The surface we are looking at belongs to a DUF2141 domain-containing protein from Pseudomonadota. It is a patch of largely hydrophobic strands, bordered by loops that carry more nonpolar side chains and a few charges.

Here is the target: MRRAVAALALFPILGGGSPLATLEIDFTKLRSSRGLLQVCIAPAPAVFPDCRDGGGAIKRTIPASSAQLRVTALAPGDYAVAVIHDANGNGRLDTVMGIPREGFGFSRNPAIGFGPPRFTAAQFPLTGGSDRQEVRIRYLL

And here is the starting design, a helical minibinder of 74 residues: DEDEEEERLEREVEEAMERLIRSKSPDPELMREFRRKFRKLLRFLKKRGGFMSEFLYLVQGYYFLKYYRKHLAQ

Computed backbone of the complex, before any changes:
Amino acid sequence: MRRAVAALALFPILGGGSPLATLEIDFTKLRSSRGLLQVCIAPAPAVFPDCRDGGGAIKRTIPASSAQLRVTALAPGDYAVAVIHDANGNGRLDTVMGIPREGFGFSRNPAIGFGPPRFTAAQFPLTGGSDRQEVRIRYLL
Amino acid sequence: DEDEEEERLEREVEEAMERLIRSKSPDPELMREFRRKFRKLLRFLKKRGGFMSEFLYLVQGYYFLKYYRKHLAQ
């Protein structure tokens, strides 16, 4: 029966067999420790890189001086990370931005073309236990 | 749907960029067309909650215009 198959698809949740994961992210190559890191941890392509509300999006804002982020209790699966270094900390985007100061980065540190990379270029698996990702911050100037 | 609309707006910006690159001389009409399509994409991304996408397109669009004025339109 289709309902029985759907119930079996939910079996891992009820059984609690897969351990939850912890993700540690090191943000490297920061030009300065000023301002904020605005981080998107996306569990699916539709969520990356913007972490719009819903879809399991995980958004964090941390001081750039921290340069590290630890997120616990993540379901196993594929994830991708995007980050902006907002050195002035205002979080606004307008036509007169201080472009040389904003940095950006993505997990797996892919080559960057026009616009954001695809999820598949940035994705990494979380399988349970602890995993550590280095995200190098890049600046266009 | 919104994914299809976003893809359409992205293609329109890319096409406008290509017309500017091919023109070899300053063309105010092509520049106005590019700016109009680019602003339309940015407004759509902002309304849709595309903060990261909006940021990256804004920075890269600014870089393109700076490069175009310096190296292609002279």

All the structures and effects we discuss are computed predictions, and real binding may differ.

The binder's third helix covers most of the patch, while its first two helices reach the target's loops. Each trial makes one or more substitutions in the parent sequence, meaning the best binder so far.

We begin with tyrosine 63 to leucine, in the third helix, where the tyrosine has no steady contact with the target. The substitution is predicted to strengthen binding. Leu63 settles against the target's Leu140 and Leu141, suggesting that a smaller aliphatic side chain fits this edge better. It joins the parent sequence.

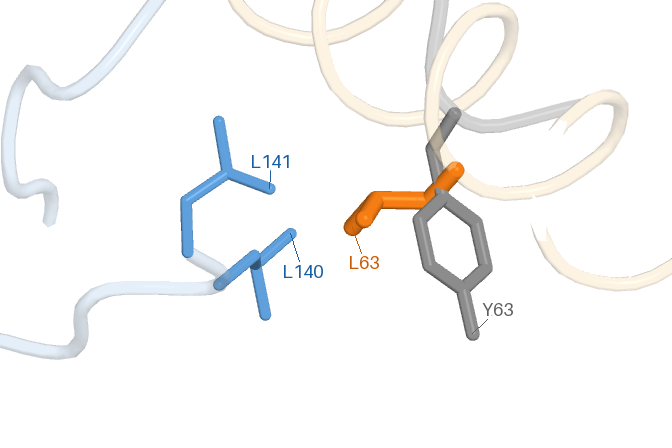
Tyrosine 63 to leucine beside target Leu140 and Leu141, with the old side chain gray, the new one orange and target residues blue. Here and below, any dashes link polar atoms that lie close in one sampled model; the discussion ignores those that don't recur across predictions.

Trial 2 changes leucine 56 to phenylalanine. The leucine rests on the target's Phe104, Phe106 and Pro116. This is expected to hurt, so leucine stays. The ring reaches additional target residues, Pro49, Ala82 and Ile84, but the first helix loses contacts with target Phe114. Perhaps the extra bulk shifts the binder.

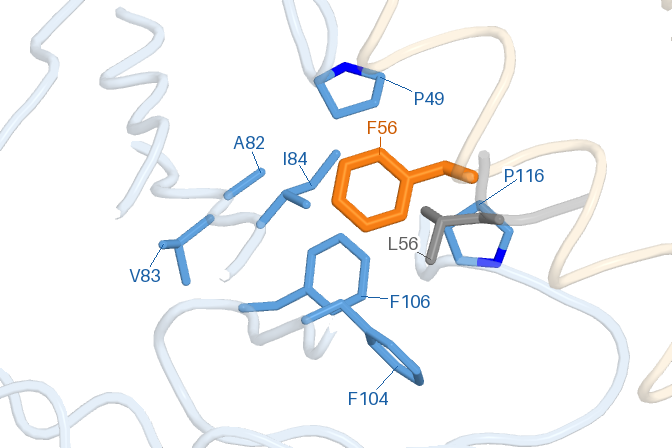
Leucine 56 to phenylalanine, among target Pro49, Ile84, Phe104, Phe106 and Pro116.

Next is arginine 48 to lysine, in the second helix, where the arginine lies against the target's Arg52. The swap is predicted to be harmless, with no benefit, and is not kept. Lysine makes a backbone hydrogen bond to that residue but still puts like charges together.

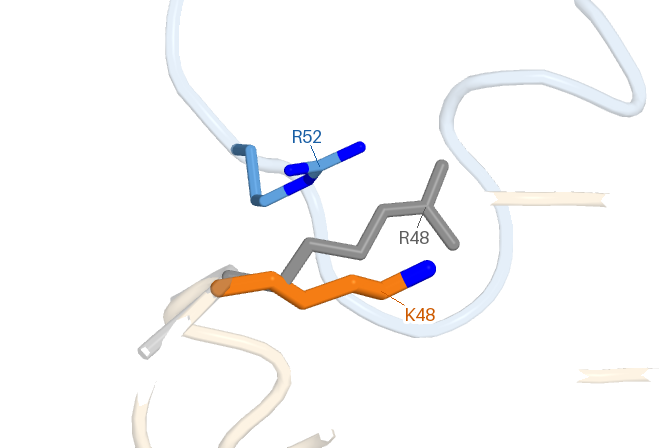
Arginine 48 to lysine, beside target Arg52.

Trial 4 takes phenylalanine 55 to proline, early in the third helix. The phenylalanine touches the target's Ile84, Leu93, Glu102 and Phe104. This is predicted to boost binding greatly, and we carry it forward. Pro55 meets target Ile84, Pro100 and Phe104, while the binder's Phe51 gains target Gln38, Val39 and Cys40. Proline is often tolerated in a helix's first turn, and its compact ring may let this segment seat better.

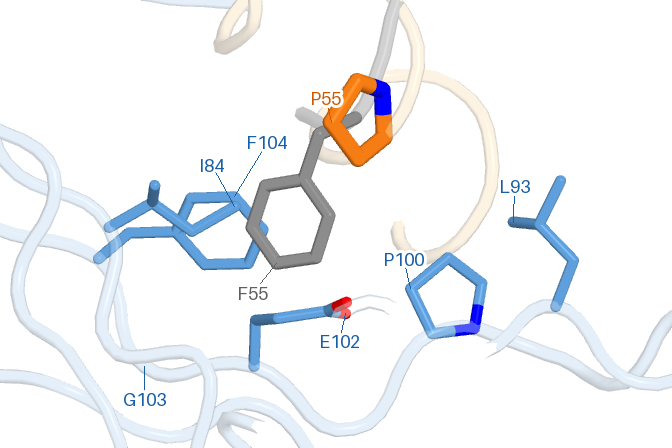
Phenylalanine 55 to proline, near target Ile84, Leu93, Pro100 and Phe104.

Trial 5 combines methionine 17 to valine, serine 53 to glutamine and valine 59 to tryptophan. On the target, the methionine touches Phe114, the serine hydrogen-bonds to Asp50, and the valine contacts Ile99, Pro100, Phe104, Leu140 and Leu141. The set is expected to hurt badly and is dropped. Gln53 keeps only the backbone hydrogen bond, and Trp59 shifts toward target Ile112 and Tyr139. Lost bonding or crowding could be responsible, but we cannot separate them.

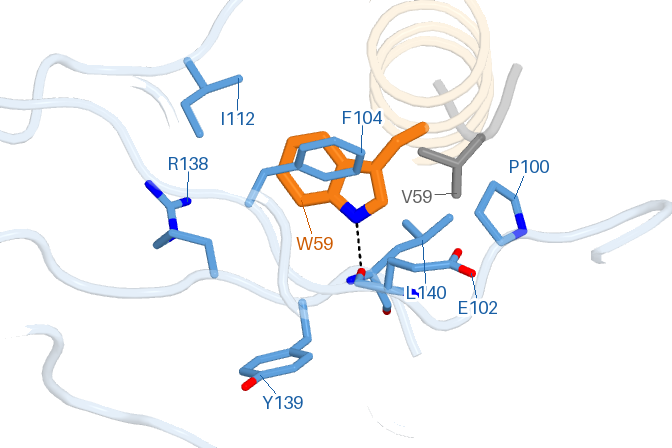
Valine 59 to tryptophan, near target Pro100, Phe104, Ile112, Tyr139 and Leu140.

Now come proline 55 to phenylalanine, leucine 56 to valine and tyrosine 57 to methionine. These neighbors cover the target's strands at Ile84, Phe104 and Phe106, and its loop from Phe114 to Pro116. The combination is predicted to be very harmful and is discarded. No reliable bound arrangement emerges, possibly because so much central packing changes at once.

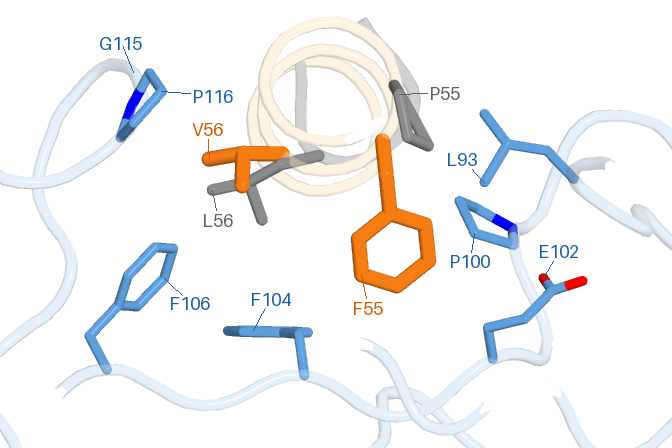
Proline 55 to phenylalanine and leucine 56 to valine, with target Pro100, Phe104, Phe106 and Pro116.

Trial 7 brings phenylalanine 51 to isoleucine, methionine 52 to isoleucine and leucine 58 to lysine. The first two, where a loop enters the third helix, lie on the target's strands and make backbone hydrogen bonds to its Asp50; the leucine touches its Pro100. Together they are expected to help, and all enter the parent sequence. The backbone bonds persist, Ile51 gives up the ring's packing, Ile52 covers target Ala82, Val83, Ile84 and Phe106, and Lys58 still meets Pro100. These contacts do not explain the gain, and no single substitution can claim it.

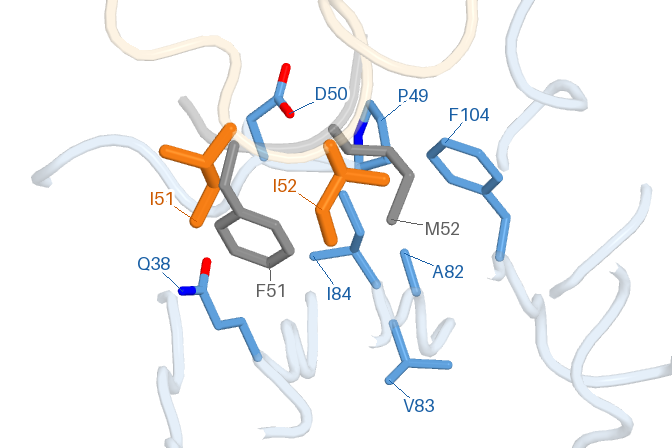
Methionine 52 to isoleucine and phenylalanine 51 to isoleucine, with target Gln38, Asp50, Ala82 and Ile84.

In trial 8 we change tyrosine 62 to glutamine, removing a ring that leans on the target's Ile99. Predicted binding is essentially unchanged, and the parent sequence stands. Glutamine only grazes that loop, so the ring's contact probably contributes little.

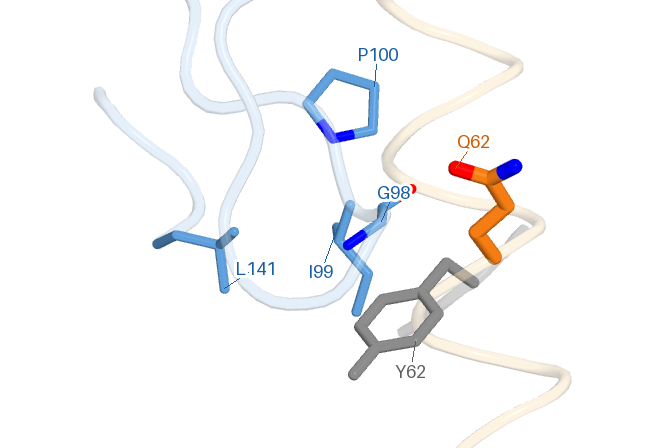
Tyrosine 62 to glutamine, near target Gly98, Ile99 and Pro100.

Trial 9 joins glutamate 14 to alanine, isoleucine 51 to lysine and tyrosine 62 to phenylalanine. The originals respectively brush target Phe114, bond through the backbone to target Asp50, and touch target Ile99. The trio is predicted to weaken binding sharply and is set aside. The binder cannot be placed with confidence, leaving no contacts to explain why.

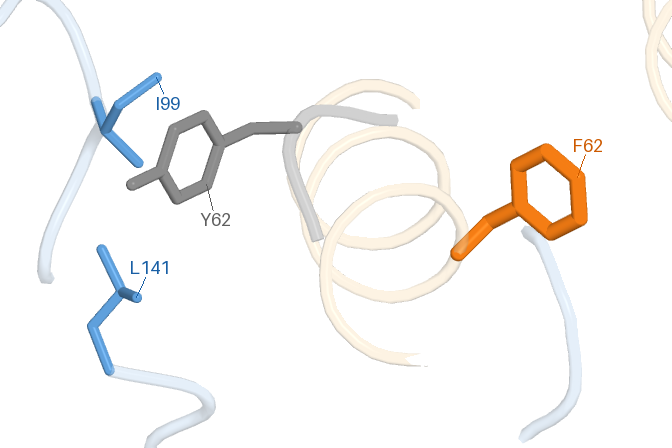
Tyrosine 62 to phenylalanine, overlaid on the parent sequence's pose, near target Ile99 and Leu141.

Trial 10 is glycine 50 to tyrosine, in the loop before the third helix, where glycine skims the target's Asp50 and Arg52. This is expected to hurt severely, so glycine remains. The variant has no dependable docking position. The loop may need a backbone shape that glycine adopts easily, or may lack room for a ring.

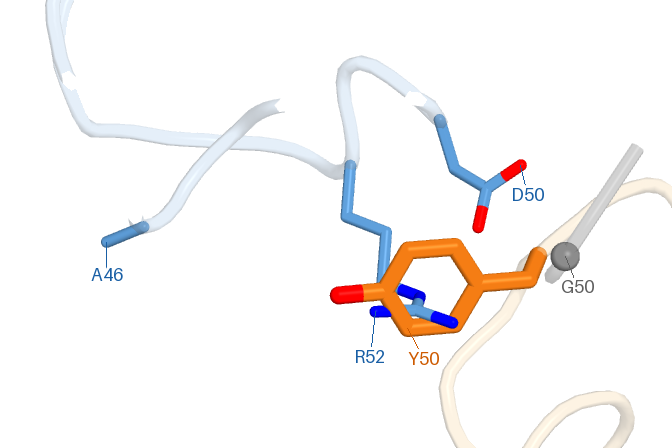
Glycine 50 to tyrosine, overlaid on the parent sequence's pose, near target Ala46, Asp50 and Arg52.

What about leucine 65 to glutamate? This third-helix leucine makes no lasting contact with the target. The substitution is predicted to be harmless, though it is not adopted. Glutamate also stays clear, which probably explains the indifference.

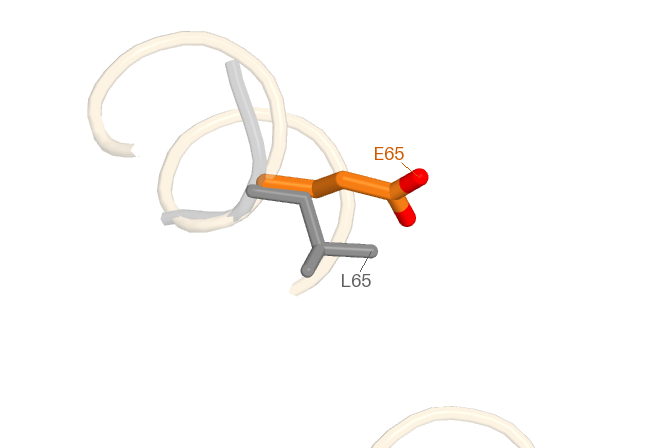
Leucine 65 to glutamate, with no target residue close enough to draw.

Trial 12 reverses a charge on the first helix, glutamate 14 to lysine, at the fringe of the target's Phe114. We expect no real change in binding and retain glutamate. Lysine does lie against the ring, apparently to little advantage.

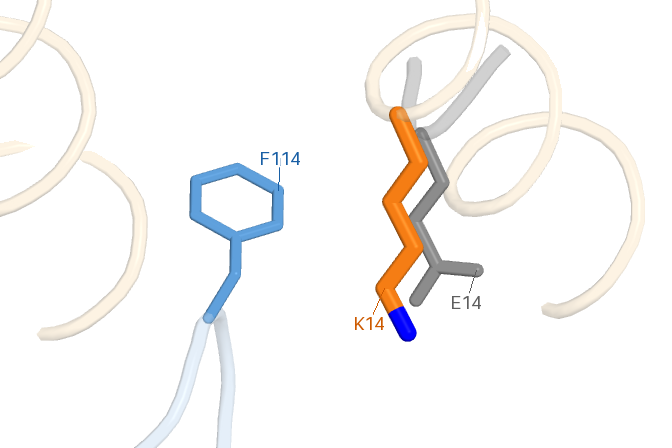
Glutamate 14 to lysine, beside target Phe114.

Then we have serine 53 to lysine. Serine hydrogen-bonds to the target's Asp50 through both backbone and side chain. The predicted effect is neutral, and serine stays. Lysine preserves the backbone bond and rests along target Pro49, Asp50 and Pro116, which may offset the lost side-chain bond.

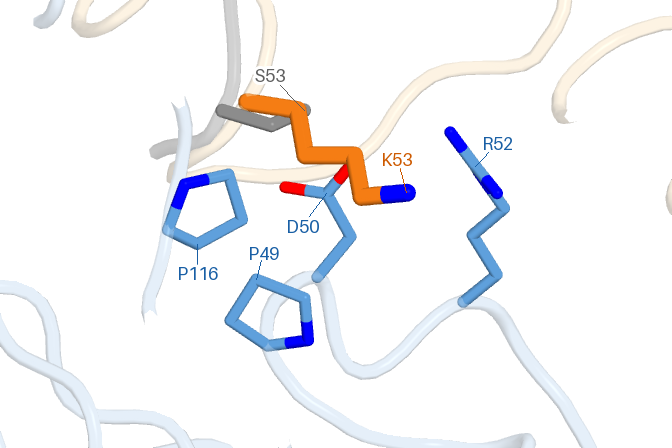
Serine 53 to lysine, with target Pro49, Asp50, Arg52 and Pro116.

Trial 14, valine 13 to alanine, trims a first-helix side chain that touches the target's Phe114. It is predicted to be harmless but is not carried forward. Alanine loses the contact, while the binder's Phe38 picks up that ring, perhaps compensating.

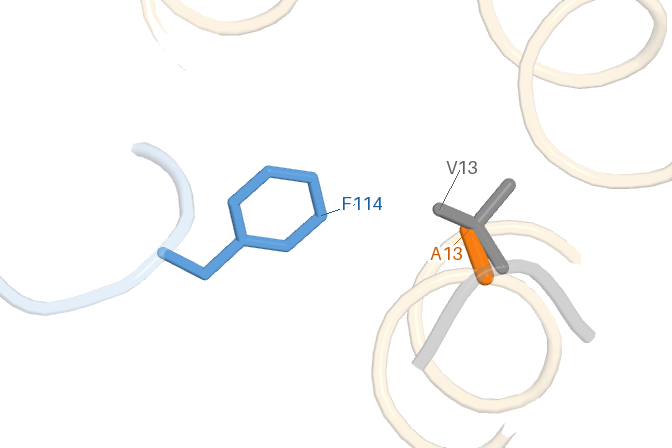
Valine 13 to alanine, beside target Phe114.

Trial 15 is arginine 48 to glutamate. The arginine now has a backbone hydrogen bond to the target's Arg52, with their positive charges close together. Binding is expected to stay about level, and the parent sequence is unchanged. Glutamate keeps the backbone bond without forming a salt bridge. Taken with the earlier lysine, this suggests that charge matters little here.

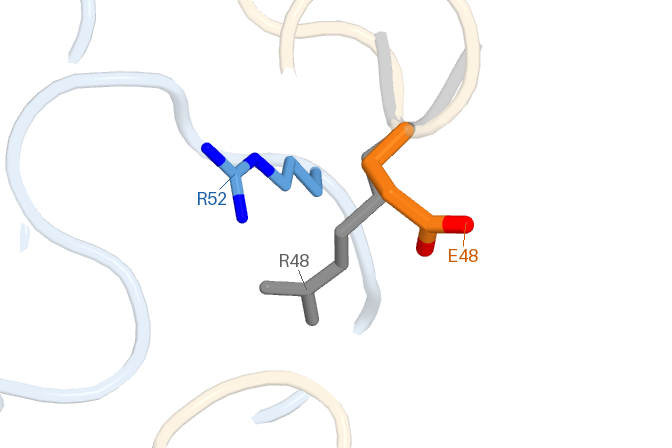
Arginine 48 to glutamate, beside target Arg52.

Trial 16 groups isoleucine 52 to methionine, serine 53 to asparagine and glutamine 60 to tyrosine. The first two hold target Asp50, with the isoleucine also covering the strands. The glutamine hydrogen-bonds to the backbone of target Gly113 and Gly115. The group is predicted to diminish binding greatly and is rejected. Without a trustworthy complex, disruption of those bonds is only a guess.

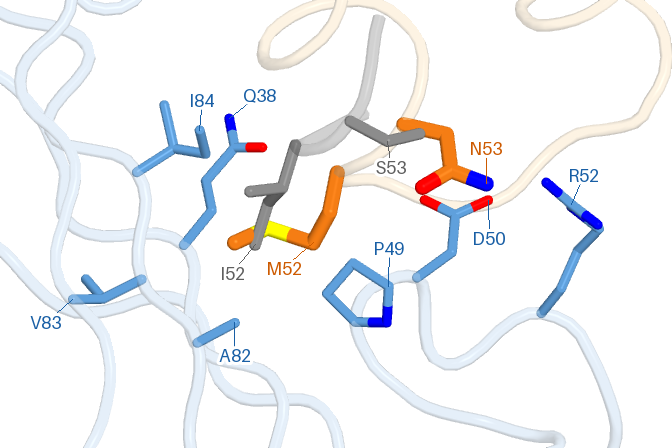
Isoleucine 52 to methionine and serine 53 to asparagine, with target Pro49, Asp50, Ala82 and Ile84.

In trial 17 we make leucine 56 to alanine, tyrosine 57 to phenylalanine and tyrosine 62 to aspartate. On the target, the leucine covers Phe104 and Phe106, and the tyrosines meet the Phe114 loop and Ile99. This is predicted to be very harmful, and none is kept. The binding geometry is unresolved. Shrinking Leu56 could leave a hydrophobic cavity, though that change is not tested alone.

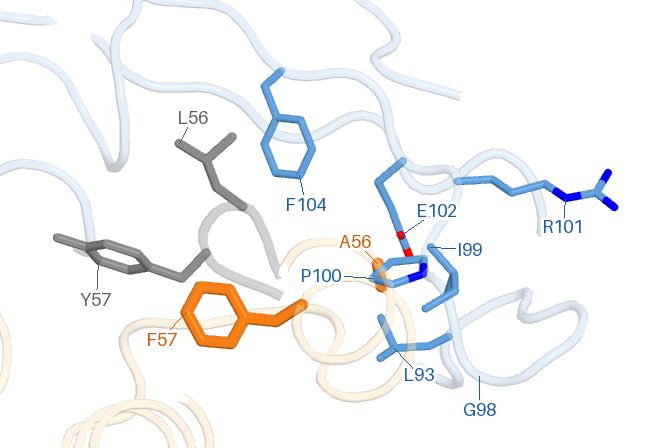
Leucine 56 to alanine and tyrosine 57 to phenylalanine, overlaid on the parent sequence's pose, with target Leu93, Ile99, Pro100 and Phe104.

Trial 18 combines glutamate 6 to threonine, lysine 58 to leucine and glutamine 60 to histidine. The glutamate forms a salt bridge with target Arg52, the lysine touches target Pro100, and the glutamine bonds to the target's loop glycines. The set is predicted to weaken binding and is left behind. Leu58 and His60 preserve those interactions, but Thr6 loses the salt bridge, and the binder's Arg48 loses its bond to Arg52. That looser hold is a plausible, unproven cause.

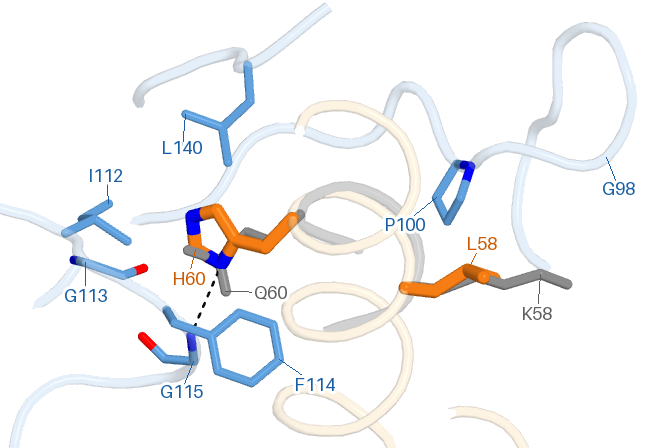
Glutamine 60 to histidine and lysine 58 to leucine, with target Pro100, Gly113, Phe114 and Gly115.

Trial 19 makes arginine 48 to lysine, isoleucine 51 to phenylalanine and glutamine 60 to phenylalanine. The originals hydrogen-bond to the target's Arg52, Asp50 and loop glycines, respectively. These substitutions are expected to hurt greatly and are not retained. Phe51 adds packing, but Phe60 cannot bond to the glycines, and both the backbone bond and the salt bridge to target Arg52 disappear. The polar losses may outweigh the added nonpolar contact.

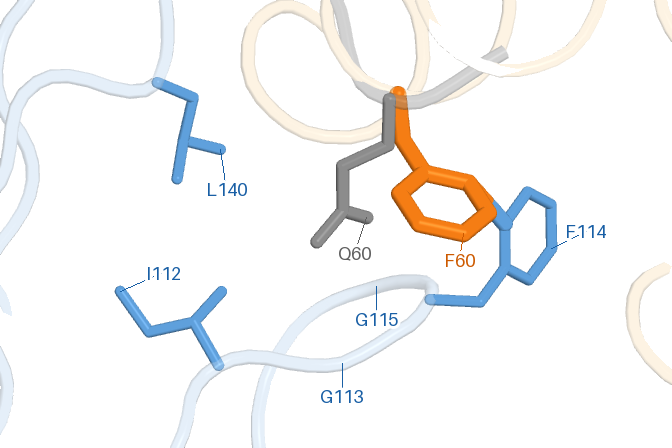
Glutamine 60 to phenylalanine, near target Gly113, Phe114 and Gly115.

The best design overall is therefore the one from trial 7: DEDEEEERLEREVEEAMERLIRSKSPDPELMREFRRKFRKLLRFLKKRGGIISEPLYKVQGYLFLKYYRKHLAQ

It carries Ile51, Ile52, Pro55, Lys58 and Leu63, has a confidently modelled interface, and is predicted to bind far better than the starting design.

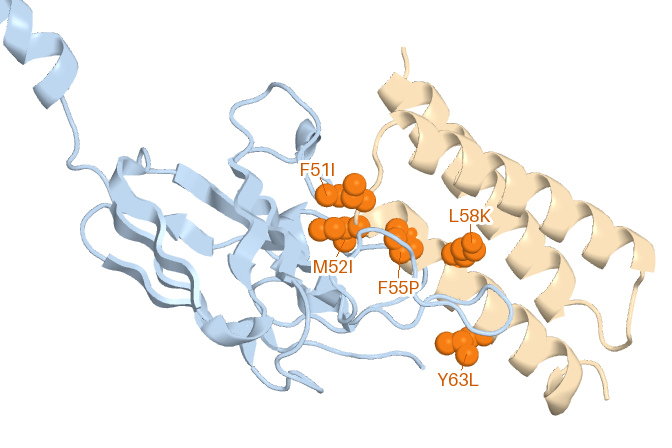
The whole final complex, with the target pale blue, the binder pale orange and side chains that differ from the start as orange spheres.

So what does this target want? The predictions favor a third helix with modestly sized nonpolar side chains: Ile52, Pro55 and Leu56 over the strands, and Val59 and Leu63 against the target's terminal leucines. The evidence is clearest at binder positions 55, 56 and 63, where proline or leucine outperforms an aromatic ring in single substitutions.

Around that core, the favored design sets Tyr57 and Met17 against target Phe114, bonds the backbone of positions 51 to 53 to target Asp50, and pairs Glu6 with target Arg52. It also offers the target's loop glycines a hydrogen-bonding side chain at position 60, although positions 6 and 60 change only in combinations. Binder positions 13, 14, 48, 53, 62 and 65 tolerate the single substitutions tried. The predictions favor keeping glycine at binder position 50, preserving the polar contacts at the rim, and avoiding bulky rings in the core, even when they touch more of the target.